The target is arsenate reductase from Streptomyces, possibly a single domain of it: MTFGPDCGCTITAAPGPVPVRLSRTRPAPEPGLEAWRRAPVACTLGGTELGERTERWRTLVGRAERREPIPDGLRLVFSSGAGLAAEVAALAAAEQSCCAFFDFTLRLAPDALQLDVRAPEGAAEMLADLFGVTA

The starting design is a minibinder of 87 residues: GEEEKERKMRIVAFMYRRKLALALVELKKYKPEGKKYLEKVRKEMKKFLDEKMEKYFGKNLDEELKKMKKELEELFEKEMKEEIKKQ

Structure prediction before any mutation:
Amino acid sequence: MTFGPDCGCTITAAPGPVPVRLSRTRPAPEPGLEAWRRAPVACTLGGTELGERTERWRTLVGRAERREPIPDGLRLVFSSGAGLAAEVAALAAAEQSCCAFFDFTLRLAPDALQLDVRAPEGAAEMLADLFGVTA
Amino acid sequence: GEEEKERKMRIVAFMYRRKLALALVELKKYKPEGKKYLEKVRKEMKKFLDEKMEKYFGKNLDEELKKMKKELEELFEKEMKEEIKKQ
Repeated sequence: MTFGPDCGCTITAAPGPVPVRLSRTRPAPEPGLEAWRRAPVACTLGGTELGERTERWRTLVGRAERREPIPDGLRLVFSSGAGLAAEVAALAAAEQSCCAFFDFTLRLAPDALQLDVRAPEGAAEMLADLFGVTA
Repeated sequence: GEEEKERKMRIVAFMYRRKLALALVELKKYKPEGKKYLEKVRKEMKKFLDEKMEKYFGKNLDEELKKMKKELEELFEKEMKEEIKKQ
């Protein structure tokens, strides 16, 4: 291990003997990442919590610099920044955990932060209503 | 088919429940005007549900769809009135 004090990184050894080796080849997409396409439209969050979650989305979406349609969904583009990226990731993860029919893809780039939201066929109006802004 | 109809029913119910949840949060904020707020939101929620039902299912609703619409309207009344009682 050659991690000096100026790196700020910590490698935590996993329990057991197996080392992690990095690969230069891109693996095939996991089939389970498409499970949202068949998930029932049902959300386990309710009451005041659902309302508060929905308000948080409207506030966060209002900070988007661009909004554009994508296949099965909506793309939101934000300015780059670790704080905003953390907020977007946390909200998307929380939403996915209660609404398995949403698919979220977060992409971090040096000068942009992109969130793609997808939903099953026929649900495009739901996406626009929830994650879009009023024209 | 039946699978497509059920999917549309779930979508409409989801959108309705989410809009109702927002109304409940706002009701807590307008505590002194809860009953006046209820009357306003009832009209808005009825319009919303009527529009979504027509868009997804057309103007001629079968008995299953009429039952779902009634159940959603009853959910609205129950949850809003319970919240007003807490105030």

The site combines helices and loops of the target. At one end, Val41, Phe101, Phe102, Ala123 and Met126 form a largely nonpolar patch that receives Arg10, Ile11, Phe14 and Met15 from the binder's first helix. In the middle, binder Arg18 reaches target Thr54 and Glu95. Farther along, binder Ala21, Leu22 and Val25 lie against the target helix that carries Leu50, Gly51 and Glu55. The binder's second helix contributes Lys52 and Lys55, both paired with target Glu125. All structures and binding effects described here come from computation, not experiment.

With L61D applied to the starting design, binding to the target is predicted to be maintained. Position 61 lies in a binder loop, and neither leucine nor aspartate keeps a lasting contact with the target. That probably explains why so marked a change in chemistry matters so little. The starting design remains the running best, on which each variant is built until one outranks it.

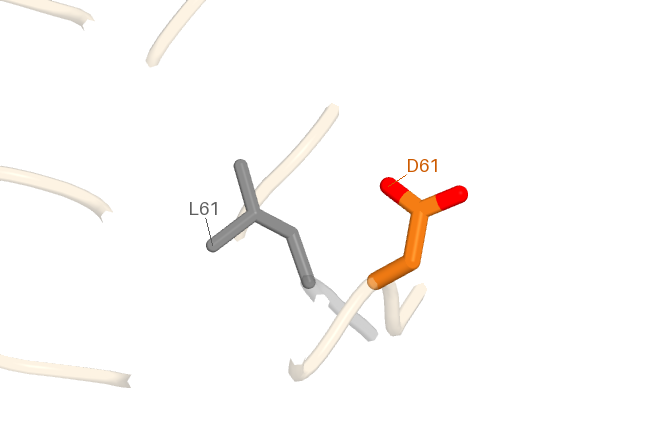
L61D, with the old side chain in gray and the new in orange; target residues, blue in close-ups, are too distant to appear here. Throughout, dashed lines are the polar contacts of just the one model drawn; the text counts only contacts that most of the models share.

Set against the running best, the K55H variant is expected to bind about the same. Binder Lys55 rests against target Glu125 and forms a salt bridge with it, whereas histidine keeps only the packing. This particular charge pair appears dispensable, perhaps because binder Lys52 engages the same glutamate. The mutation is not kept.

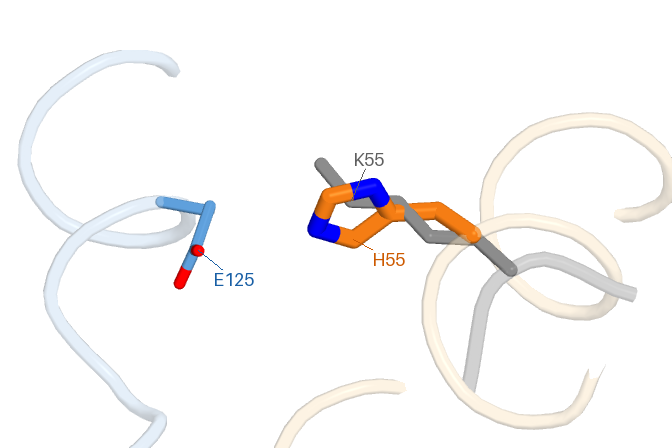
K55H beside target Glu125.

The M15F variant is predicted to leave the binder about as able to bind as before. Binder Met15 touches target Met126, and the phenyl ring extends to Ala123 and Leu130 as well. Nearby, binder Ile11 gains contacts, but Phe14 loses target Met126 and binder Lys52 loses its salt bridge to Glu125. The gains and losses may cancel, and methionine stays.

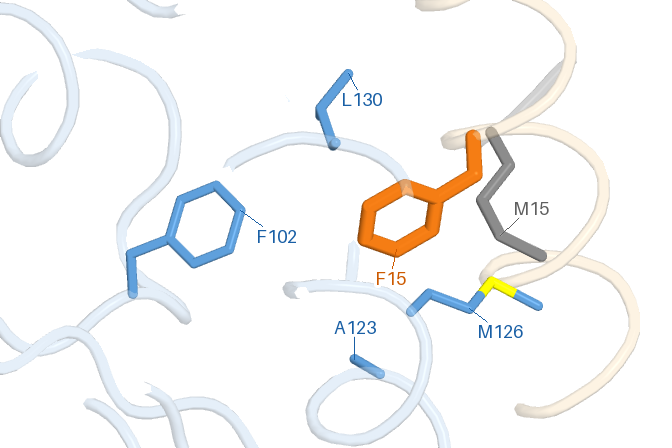
M15F among target Phe102, Ala123, Met126 and Leu130.

With F14Y in place, modelled binding is essentially unchanged. Tyrosine preserves the contacts of binder Phe14 with target Cys43, Phe101, Phe102 and Met126, and adds Val41 and Cys99. The patch seems to have room for the hydroxyl without rewarding it, and the mutation is not carried forward.

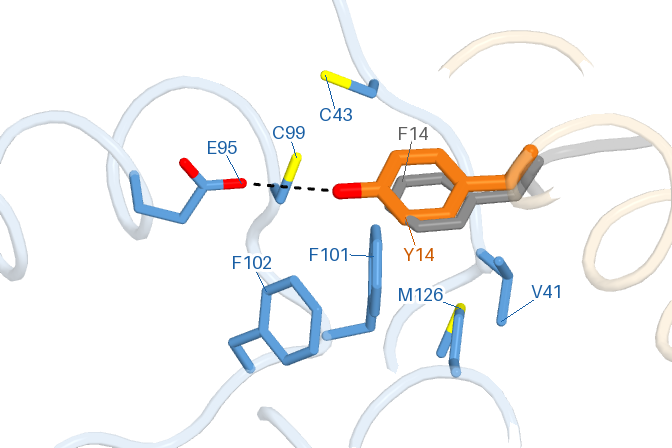
F14Y with target residues including Val41, Cys43, Cys99, Phe101, Phe102 and Met126.

Compared with the running best, the F14I variant is predicted to bind tighter. Isoleucine retains target Phe101 and Met126 but exchanges Cys43 and Phe102 for Val41 and Ala42. Binder Ile11 trades target Val41 for Gly122 and Met126, while binder Leu24 now meets target Gly47. The smaller, branched side chain may let the helix settle differently along the site. This variant becomes the running best.

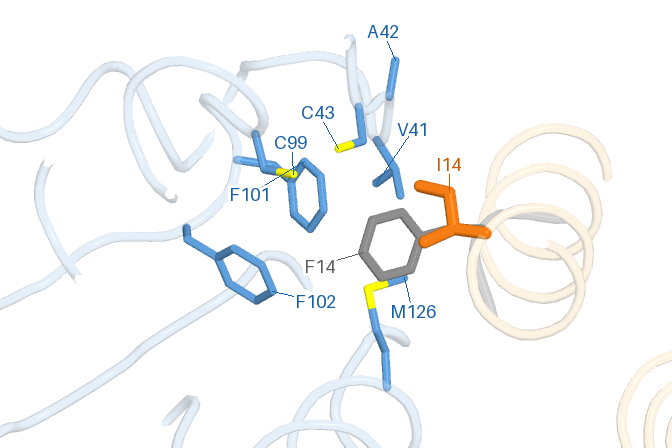
F14I with target Val41, Ala42, Cys43, Cys99, Phe101, Phe102 and Met126.

The L22H variant is expected to leave the binder's hold on the target much as it is. In the running best, binder Leu22 lies against target Gly51 and Thr54; histidine lies against Thr54, Glu55 and Arg58. These polar surroundings plausibly suit either side chain. Elsewhere, new hydrogen bonds from binder Arg10 and Lys28 accompany lost packing by Arg10, Ile14 and Leu24. Leucine is retained.

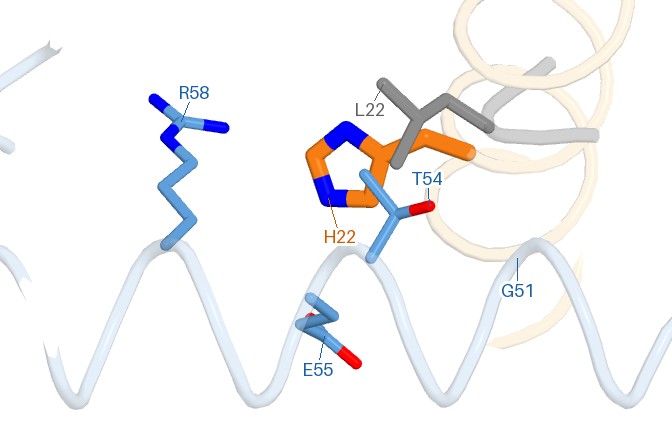
L22H against target Gly51, Thr54, Glu55 and Arg58.

With R17M and K52H applied together, predicted binding is reduced. Binder Arg17 grazes target Leu45, Gly46 and Leu50, and methionine grazes only Leu50. On the second helix, His52 offers target Glu125 a hydrogen bond in place of a salt bridge, and binder Lys55 no longer packs against that glutamate. Removing positive charge near an acidic surface could be costly, but neither mutation can be singled out. Both are set aside.

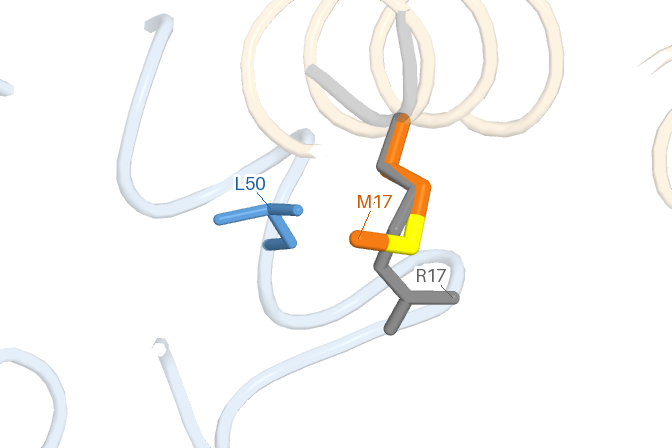
R17M near target Leu50, with the old binder laid onto the new pose.

Relative to the running best, the R18Y variant is computed to bind far more weakly. Binder Arg18 packs against target Leu50 and Leu130, donates a hydrogen bond to Thr54 and forms a salt bridge with Glu95. Tyrosine keeps both leucine contacts and hydrogen-bonds to Glu95, but supplies neither the charge nor the link to Thr54. Since the packing survives, the loss probably lies in these polar interactions. Arginine stays.

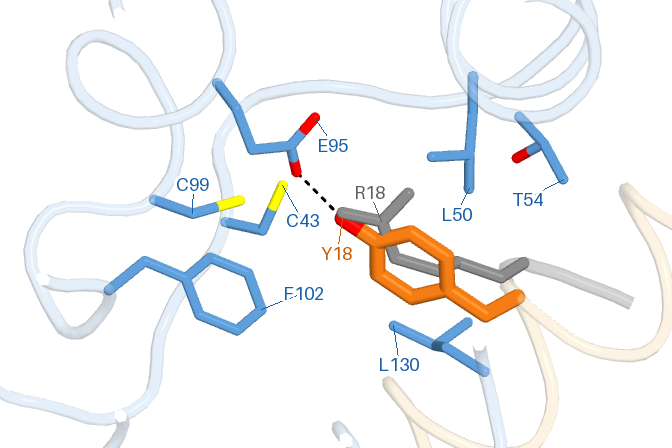
R18Y with target residues including Leu50, Thr54, Glu95 and Leu130.

The V25E variant is predicted to leave the binder much less able to bind. Binder Val25 sits against Thr48, Gly51, Glu52 and Glu55 of the target helix, whereas glutamate only brushes Gly51 and Glu55. Binder Leu24 also loses target Gly47. A compact nonpolar group suits the shallow surface over a glycine, while a carboxylate is likely repelled by the neighboring glutamates. The mutation is dropped.

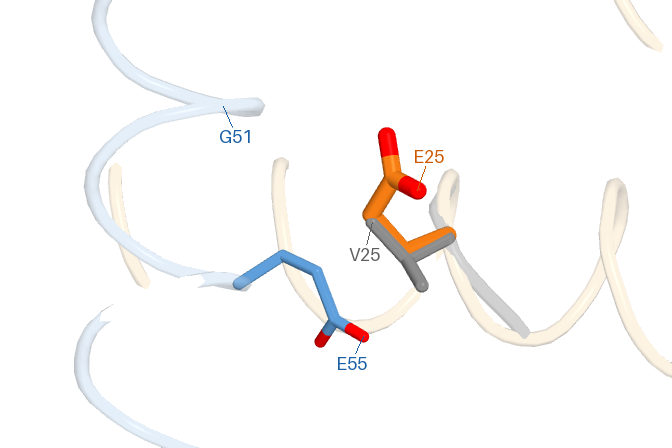
V25E near target Gly51 and Glu55, with the old binder superposed on the new pose.

With R18F applied, binding is expected to fall sharply. No reliable pose emerges, so the phenylalanine's contacts cannot be described. Its side chain, however, can replace neither arginine's hydrogen bond to target Thr54 nor its salt bridge to Glu95, which agrees with the inference drawn from tyrosine. The running best is unchanged.

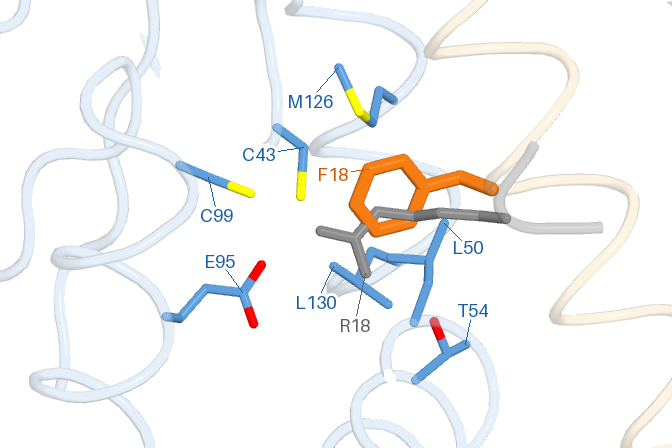
R18F with target residues including Leu50, Thr54, Glu95 and Leu130.

Beside the running best, the A21L variant is predicted to bind far more weakly. Binder Ala21 places its methyl group against target Leu50, and with leucine there the binder's placement becomes uncertain. A reasonable inference is that the binder and target helices approach too closely to admit a larger side chain. The mutation is not kept.

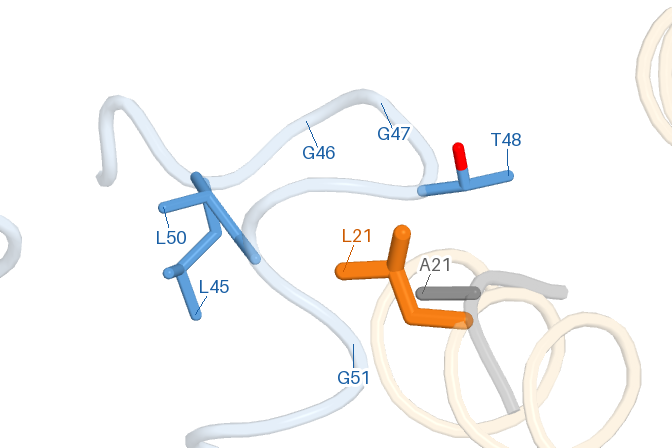
A21L with target Leu45, Gly46, Gly47, Thr48, Leu50 and Gly51.

The variant carrying R18T and L22R is computed to leave the binder much less able to bind. It gives no trustworthy pose from which to read new contacts. Threonine is short and uncharged, and an arginine one turn away, where binder Leu22 touches target Gly51 and Thr54, apparently does not stand in for Arg18. The separate effect of L22R is unknown, and neither mutation is retained.

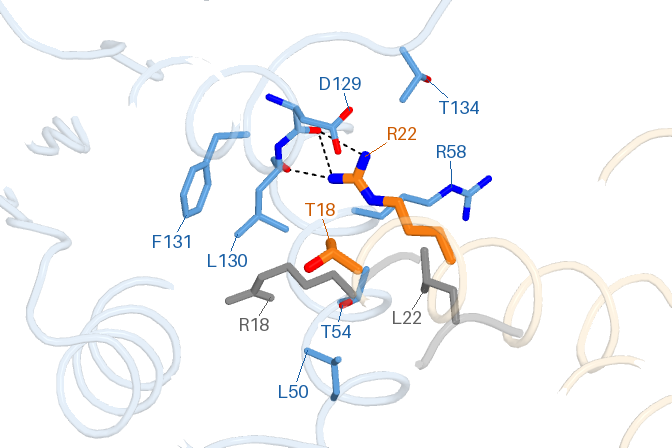
R18T and L22R with target residues including Leu50, Thr54, Arg58, Asp129 and Leu130.

With R10Q applied, predicted binding is enhanced. Binder Arg10 simply packs against target Val41. Glutamine keeps that contact and adds a hydrogen bond to the valine's backbone, although binder Ile11 loses target Met126. Loops often leave main-chain groups free to pair, and the amide seems well placed to use one. R10Q joins F14I in the running best.

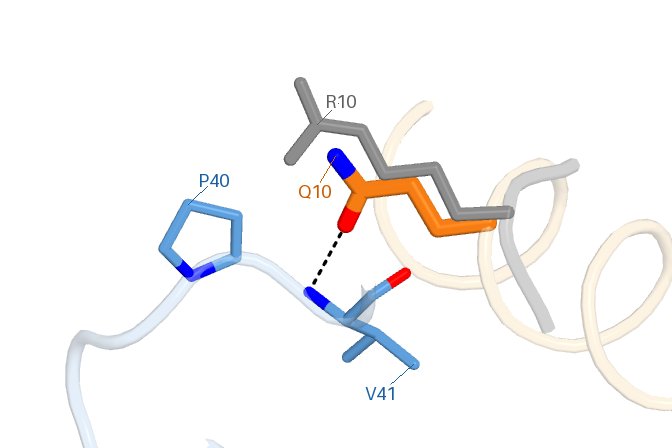
R10Q beside target Pro40 and Val41.

Against this running best, the R7L variant is expected to bind far more weakly. Binder Arg7 only skims target Val41, Pro120 and Glu121, while leucine packs against Val41 and Ala123. Binder Lys8 and Ile11 gain contacts too, but Gln10 loses its backbone hydrogen bond, Ile11 loses target Gly122 and Ile14 loses target Met126. In this setting, the new packing may come at the expense of more useful interactions. The variant is set aside.

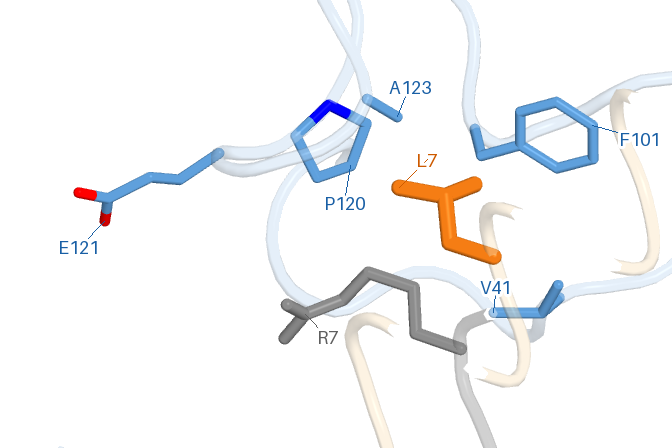
R7L with target Val41, Phe101, Pro120, Glu121 and Ala123.

The A21G variant is predicted to leave the binder better able to bind. Glycine gives up alanine's contact with target Leu50 and lies only lightly against Gly47 and Gly51, while binder Lys28 stops packing against target Thr48. These contacts do not explain the gain, though a preference for minimal bulk would fit both this result and that of A21L. The running best takes on A21G.

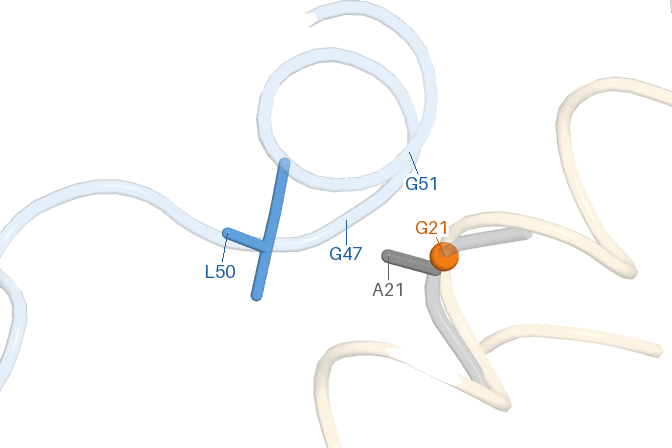
A21G opposite target Gly47, Leu50 and Gly51.

With R7L and I14H applied together, modelled binding is enhanced. Binder Leu7 packs against target Val41, which arginine only brushes. Binder His14 keeps isoleucine's contacts with target Val41, Phe101 and Met126, losing Ala42. Binder Gln10 retains its hydrogen bond and gains target Pro40, and binder Ile11 regains Val41. Unlike the earlier R7L variant, this one contains both His14 and Gly21, so the reversal cannot be assigned to histidine alone. Both mutations enter the running best.

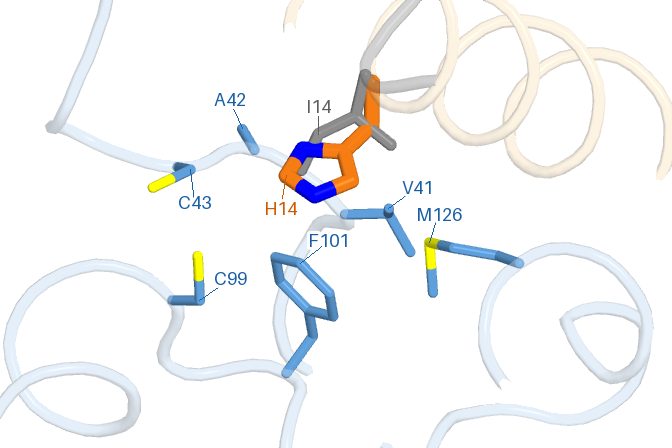
I14H with target Val41, Ala42, Cys43, Cys99, Phe101 and Met126.

Compared with the running best, the Q10I variant is predicted to bind more weakly. Binder Gln10 touches target Pro40 and Val41 and hydrogen-bonds to the Val41 backbone. Isoleucine instead meets target Trp36 and Phe101 in a shifted pose. Binder Glu4 and Leu7 gain contacts, but Ile11 and His14 both lose target Val41, suggesting that the amide helps hold the helix in register. Glutamine stays.

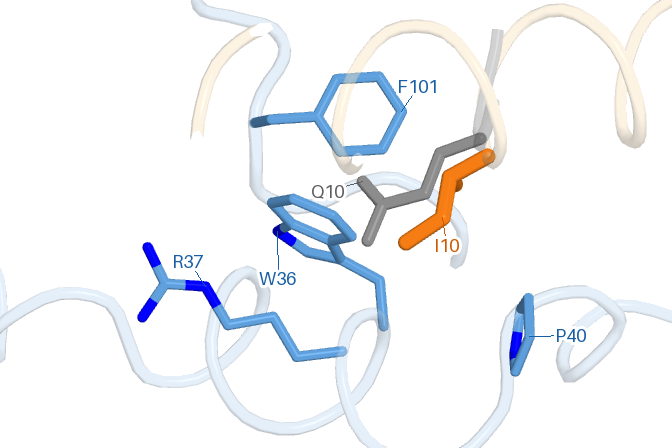
Q10I with target Trp36, Arg37, Pro40 and Phe101, the old binder overlaid on the new pose.

The Q10W variant is expected to leave the binder less able to bind. Tryptophan spreads across target Val41, Ala42, Cys43 and Phe101 without making the backbone hydrogen bond. The pose moves: binder Lys8 gains a salt bridge to target Glu125, but binder Ile11 and His14 lose Val41, and His14 also loses Phe101. The indole may be taking surface from its own neighbors, and it is not kept.

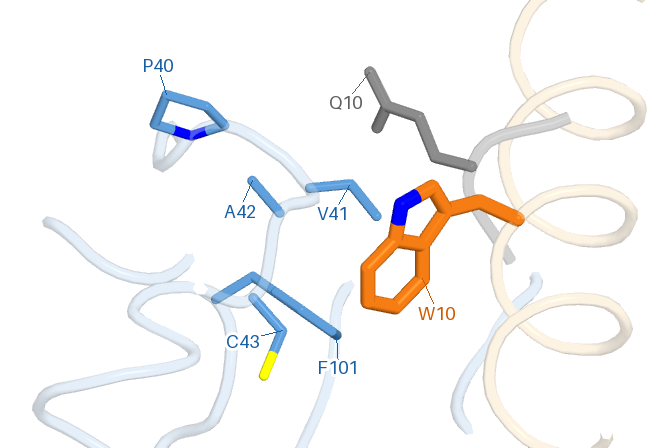
Q10W with target Pro40, Val41, Ala42, Cys43 and Phe101.

The best design overall differs from the start by R7L, R10Q, F14H and A21G. It is predicted to bind far better, and its interface is modelled with confidence. Its sequence is: GEEEKELKMQIVAHMYRRKLGLALVELKKYKPEGKKYLEKVRKEMKKFLDEKMEKYFGKNLDEELKKMKKELEELFEKEMKEEIKKQ

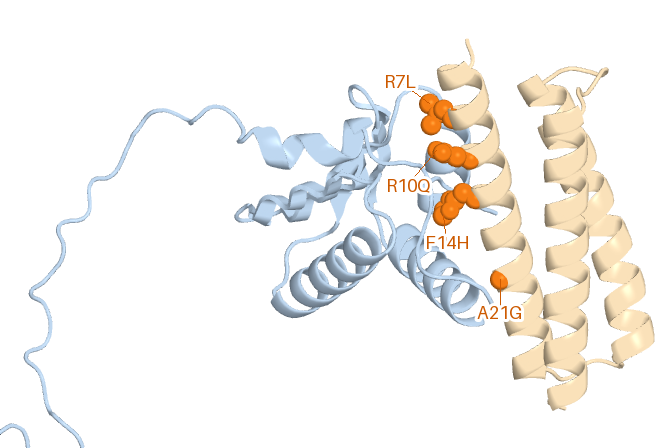
The final complex, with the target in pale blue, the binder in pale orange and the side chains that differ from the start as orange spheres.

Against this target, the predictions favor a helix anchored by arginine at binder position 18, packed against target Leu50 and Leu130 and paired with Thr54 and Glu95. Facing the target helix, they favor glycine at position 21 and a compact nonpolar residue such as valine at 25. At the nonpolar patch, they favor glutamine at 10 for its hydrogen bond to the target Val41 backbone, with binder Ile11 and Met15 packing nearby. Position 14 accepts several side chains: isoleucine outranks phenylalanine, and histidine does well alongside Leu7 and Gly21. On the second helix, binder Lys52, Lys55 and Tyr56 engage target Glu125, although histidine is tolerated at 55.

The predictions disfavor aromatic replacements for binder Arg18, bulk at 21, negative charge at 25, hydrophobic replacements for Gln10, and R17M combined with K52H. Leucine at 7 is supported only in the company of His14 and Gly21. Added packing is worth judging by its effect on neighboring residues, since a side chain that touches more of the target can still lower the predicted affinity.